Side-chain choices for a minibinder against ribosomal protein uL24

An arginine on a loop, offering both a positive charge and a long flank to pack against, marked the arginine-rich binding site on large ribosomal subunit protein uL24 from Haloquadratum walsbyi.

The target sequence was: MSKQPRKQRTRTETAPLHERQRAVRATLSDELREEYGQRNVRVNAGDTVEVLRGDDAGHEAEVVTVDLTETVIHVEDVTIEKADGEEVPRPLDSSNLRVTELNLEDSKREARLEEGDEQ

The starting binder, a helical protein of 81 residues, was: SEEEEEELEYLQKMVAVALEDLELLRAGSEKTKPEHALRFVKITIDNVEDAEISEVDKERLLSIAYEIRDRIKEIIAERNQ

Co-folded model of the target and the binder:
Amino acid sequence: MSKQPRKQRTRTETAPLHERQRAVRATLSDELREEYGQRNVRVNAGDTVEVLRGDDAGHEAEVVTVDLTETVIHVEDVTIEKADGEEVPRPLDSSNLRVTELNLEDSKREARLEEGDEQ
Amino acid sequence: SEEEEEELEYLQKMVAVALEDLELLRAGSEKTKPEHALRFVKITIDNVEDAEISEVDKERLLSIAYEIRDRIKEIIAERNQ
């Protein structure tokens, strides 16, 4: 019967206007790649990530903010202290991160992840 | 498509980061360990191989990433001599 093994995916039914900004992607852990059949994903607030490179390498933390305009991610407990003593989130580049847990509170996100695993 | 363009941009950035690792290793920088750079470029290769991007772009990125991987492997081999 009709199968979609080689057809490109269609994205016509759910393209809200604000999603036309650049998405921020990160690679998935080996466990998540095996579970969902995808190697990278758009990062959402609430995901857990591991820092792969840099001074914070090895740090694992929950994503607090994904800034699509500046294409940076802010996570818990990774901050920079400014000259006046104020702590602000250190901006992280998603290419230096790996998602180790997905926030699946959004059922539409979960459905898209399952679709990529089958069609 | 817009999603294909997003994935292409992400993969290009990963390749650029892998190249930065190689340049740091060639310069003798201690900011990047060879084993970590090798792990990262292998992750990059896996992502490009599985990507839904044009075959032309995929071949271009893989060619670059394989070269980076091979150069890092050579550095590791030389340091173990």

All structures and outcomes here were computed rather than measured, so every statement about binding is a prediction. Each design added one mutation to the reference, meaning the best binder up to that point.

The first design changed binder Lys13, in helix 1, to Asp. The lysine had rested against target Asp93 and Ser95, forming a salt bridge with the aspartate. This design scored below the start. Its placement on the target was too uncertain to read contacts from, but an attraction to Asp93 had plausibly become a repulsion.

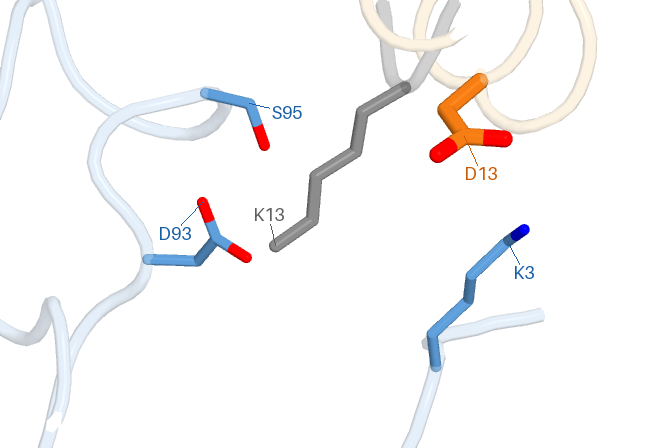
Binder Lys13 to Asp is shown with the old side chain in gray, the new one in orange, and target Lys3, Asp93 and Ser95 in blue. Dashes in these pictures mark polar contacts in a single prediction; the text follows the consensus of the predictions, so the two can differ.

One turn along the helix, binder Val17, which leaned on the target's loop arginine, Arg53, was mutated to Gly. The design came out far ahead in the prediction and became the reference. Gly17 made a backbone hydrogen bond with Arg53. Glycine usually costs a helix some stability, but here losing the branched side chain probably allowed a closer approach.

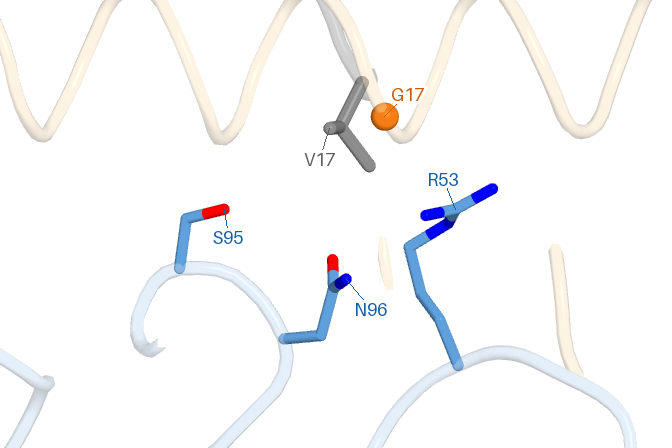
Binder Val17 to Gly is shown with target Arg53, Ser95 and Asn96.

In binder helix 2, Ile43 to Asp replaced a side chain that lay against target Leu52. It scored below the reference. The aspartate formed salt bridges with target Arg33 and Arg98 but also sat near target Asp30. The new pairs apparently could not repay that repulsion and the loss of a hydrophobic contact.

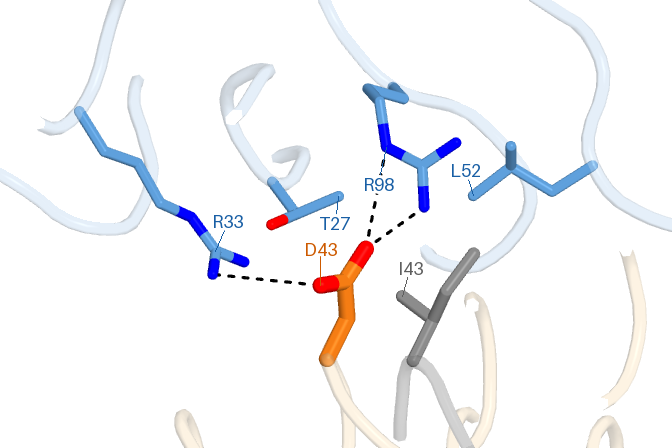
Binder Ile43 to Asp is shown with target Thr27, Arg33, Leu52 and Arg98.

Binder Tyr10, in helix 1, was then changed to Leu. The tyrosine had covered target Arg25, Ala26, Thr27 and Asn40 and hydrogen bonded to the Thr27 backbone. This design scored far above the reference and replaced it, carrying Gly17 along. Leucine gave up the Thr27 contacts, kept the others and reached target Ser95, as did binder Lys13. A compact hydrophobic group seemed to fit this patch well enough to outweigh a lost hydrogen bond.

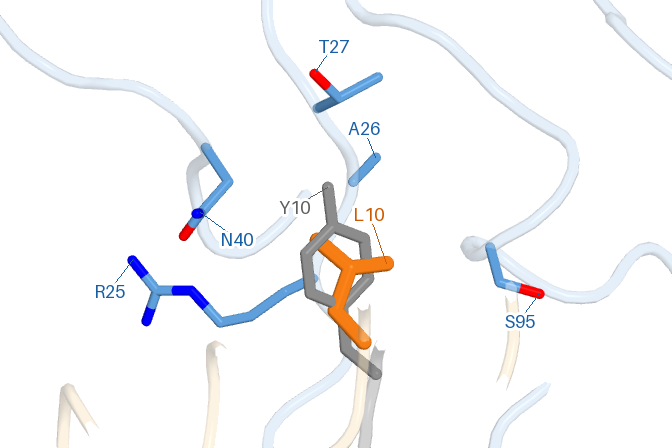
Binder Tyr10 to Leu is shown with target Arg25, Ala26, Thr27, Asn40 and Ser95.

Ala51 to Trp enlarged a binder loop residue that only grazed target Arg39. The prediction hardly moved, and alanine stayed. The indole settled against target Arg39 and Asn40, while binder Leu10 lost touch with Asn40, so one contact may simply have been traded for another.

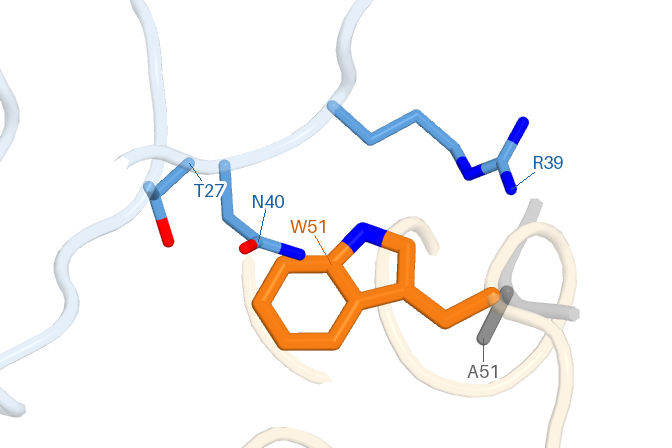
Binder Ala51 to Trp is shown with target Thr27, Arg39 and Asn40.

Phe40 to Leu altered a binder helix 2 residue nestled against target Leu52 and Arg53. The design came out behind in the prediction. Leucine touched the same partners, so the contacts at this position did not explain the drop, though a broad ring may have covered them better.

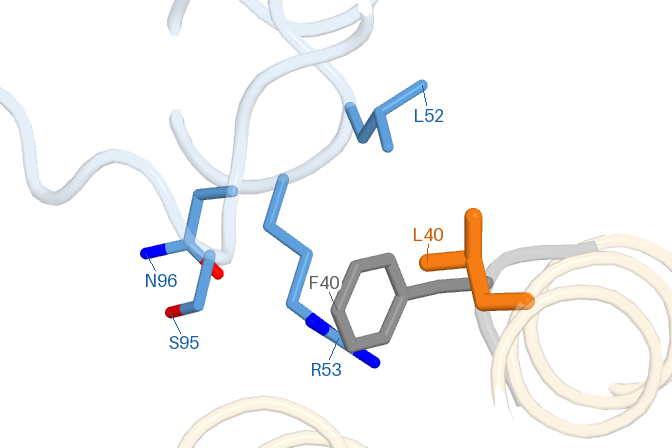
Binder Phe40 to Leu is shown with target Leu52, Arg53, Ser95 and Asn96.

The binder's own Arg39, in helix 2, paired with target Glu50 while lying near the positive charge of target Arg98. Mutated to Lys, it scored about level with the reference, which was retained. Lysine reproduced both relationships, suggesting that either basic residue could serve.

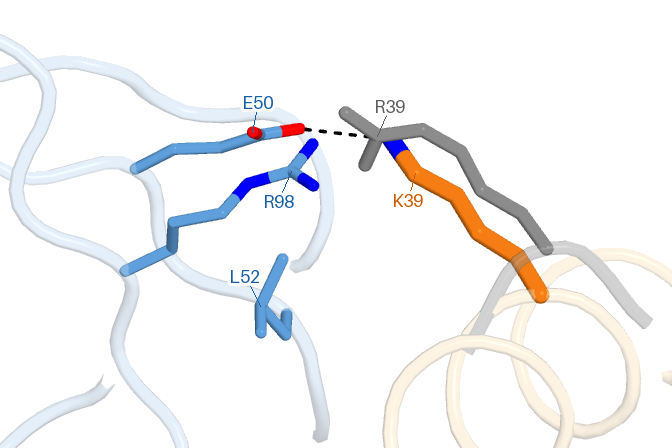
Binder Arg39 to Lys is shown with target Glu50, Leu52 and Arg98.

Back in helix 1, binder Met14, which touched target Ser95, was changed to Asn. The design came out neither ahead nor behind and was set aside. Asparagine hydrogen bonded to the Ser95 backbone, perhaps making up for the lost packing.

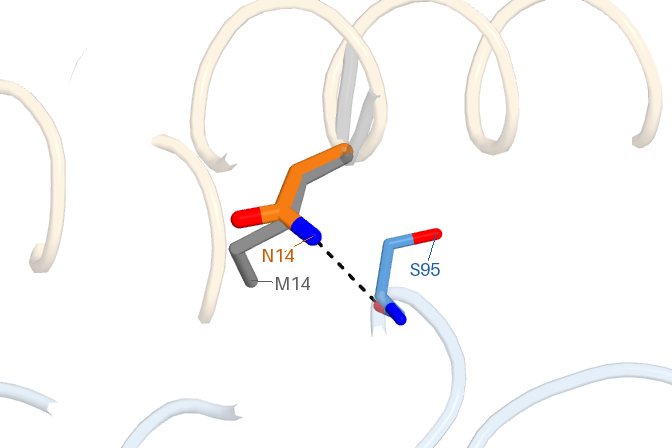
Binder Met14 to Asn is shown with target Ser95, with the old binder laid onto the new pose.

Glu52 to Pro changed a binder loop residue that lay along target Arg39 and formed a salt bridge with it. The result scored below the reference. Proline scarcely reached the arginine, and the missing charge pair was the likely cost, although a stiffer loop could have contributed.

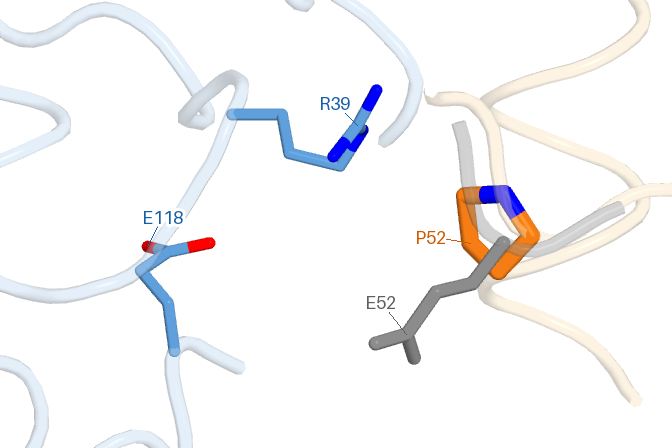
Binder Glu52 to Pro is shown with target Arg39 and Glu118.

In helix 3, binder Ser63, which had no lasting contact with the target, was mutated to Ala. The prediction was essentially unchanged, and serine stayed. Alanine made no lasting contact either, as expected for a position away from the interface.

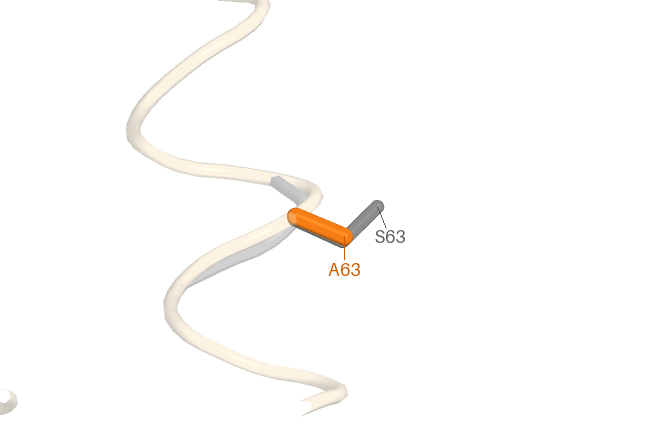
Binder Ser63 to Ala is shown with the old binder laid onto the new pose and no target residue near enough to draw.

Asn47 to Glu put a charge on binder helix 2, where the amide had hydrogen bonded to target Thr27 and Arg33. It roughly tied with the reference and was not kept. Glutamate rested on Thr27 and formed salt bridges with target Arg33 and Arg39. Because water competes for charged groups, these may have been worth no more than the bonds they replaced.

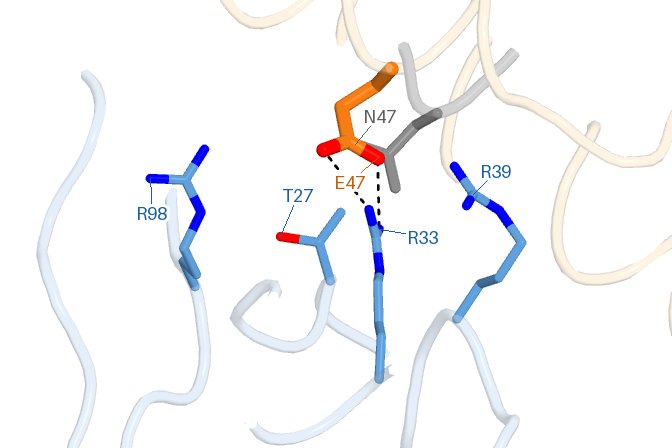
Binder Asn47 to Glu is shown with target Thr27, Arg33, Arg39 and Arg98.

Glu6 to Asn took a charge off binder helix 1, where the glutamate had touched target Ala23 and formed salt bridges with target Arg25 and Arg42. The design came out slightly ahead in the prediction and became the reference. Asparagine stayed against Arg25 and hydrogen bonded to target Arg22, which also gained contacts with binder Glu5 and Glu9. This regrouping may have just outweighed the lost salt bridges.

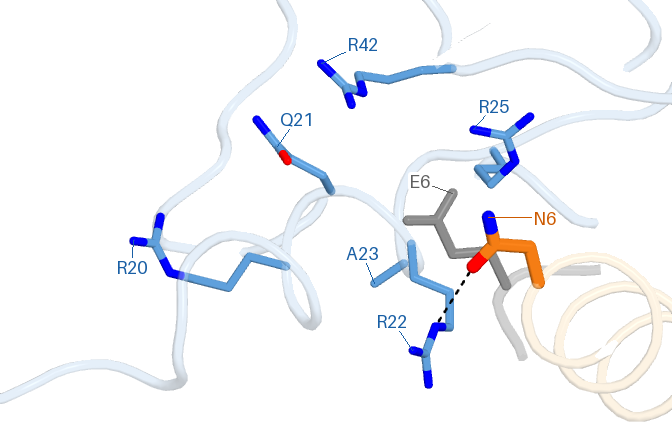
Binder Glu6 to Asn is shown with target residues including Arg22, Ala23, Arg25 and Arg42.

Binder Gly17, with its backbone hydrogen bond to target Arg53, was next changed to Glu. This scored below the reference. The backbone bond survived, and glutamate added hydrogen bonds to target Ser95 and Asn96, but it lay close to target Asp93. Together with the valine result, this suggested a spot that tolerated bulk poorly, with charge repulsion a likely further cost.

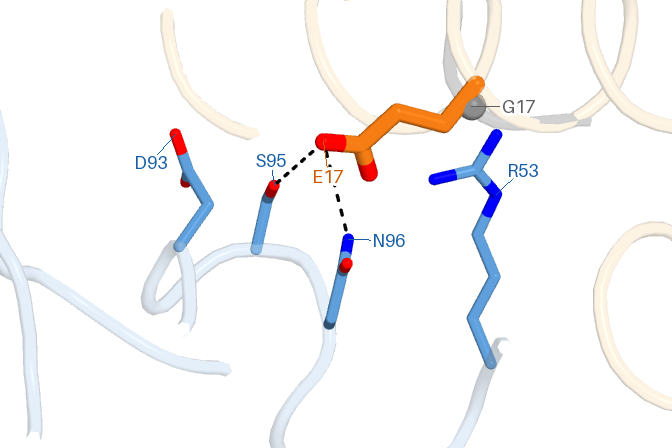
Binder Gly17 to Glu is shown with target Arg53, Asp93, Ser95 and Asn96.

Glu7 to Gln neutralized a binder helix 1 residue held against target Arg39 in a salt bridge. The prediction put it behind the reference. Glutamine only brushed target Arg39 and Asn40, and binder Glu5 and Asn6 lost their bonds to target Arg22. Since the two side chains are similar in size, charge probably made the difference.

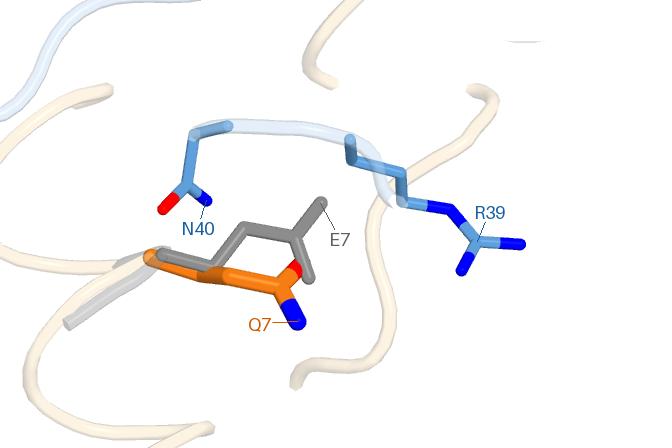
Binder Glu7 to Gln is shown with target Arg39 and Asn40.

The best design overall combined Val17 to Gly, Tyr10 to Leu and Glu6 to Asn. It scored far above the start, with a confidently predicted interface.

Its sequence was: SEEEENELELLQKMVAGALEDLELLRAGSEKTKPEHALRFVKITIDNVEDAEISEVDKERLLSIAYEIRDRIKEIIAERNQ

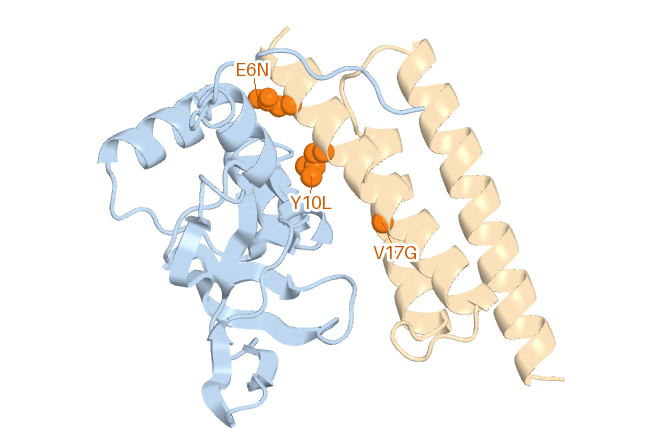
The whole final complex is shown with the target in pale blue, the binder in pale orange and the side chains that differ from the start as orange spheres.

Above all, the predictions favored a close fit along binder helix 1, with glycine at position 17 beside target Arg53 and a compact hydrophobic residue at position 10, among target Ala26, Thr27, Asn40 and Ser95. A neutral amide at position 6 helped slightly. Helix 2 did better with an aromatic ring at position 40 and a hydrophobic side chain at 43, both against target Leu52.

Around this core, the predictions favored lysine at binder position 13 and acidic residues at 7 and 52, facing target Arg39. The substitutions tried at binder positions 14, 39, 47, 51 and 63 mattered little. The choices to avoid were bulk at 17, tyrosine at 10 and, despite the target's many arginines, acidic residues at 13, 17 or 43, where target aspartates lay within reach.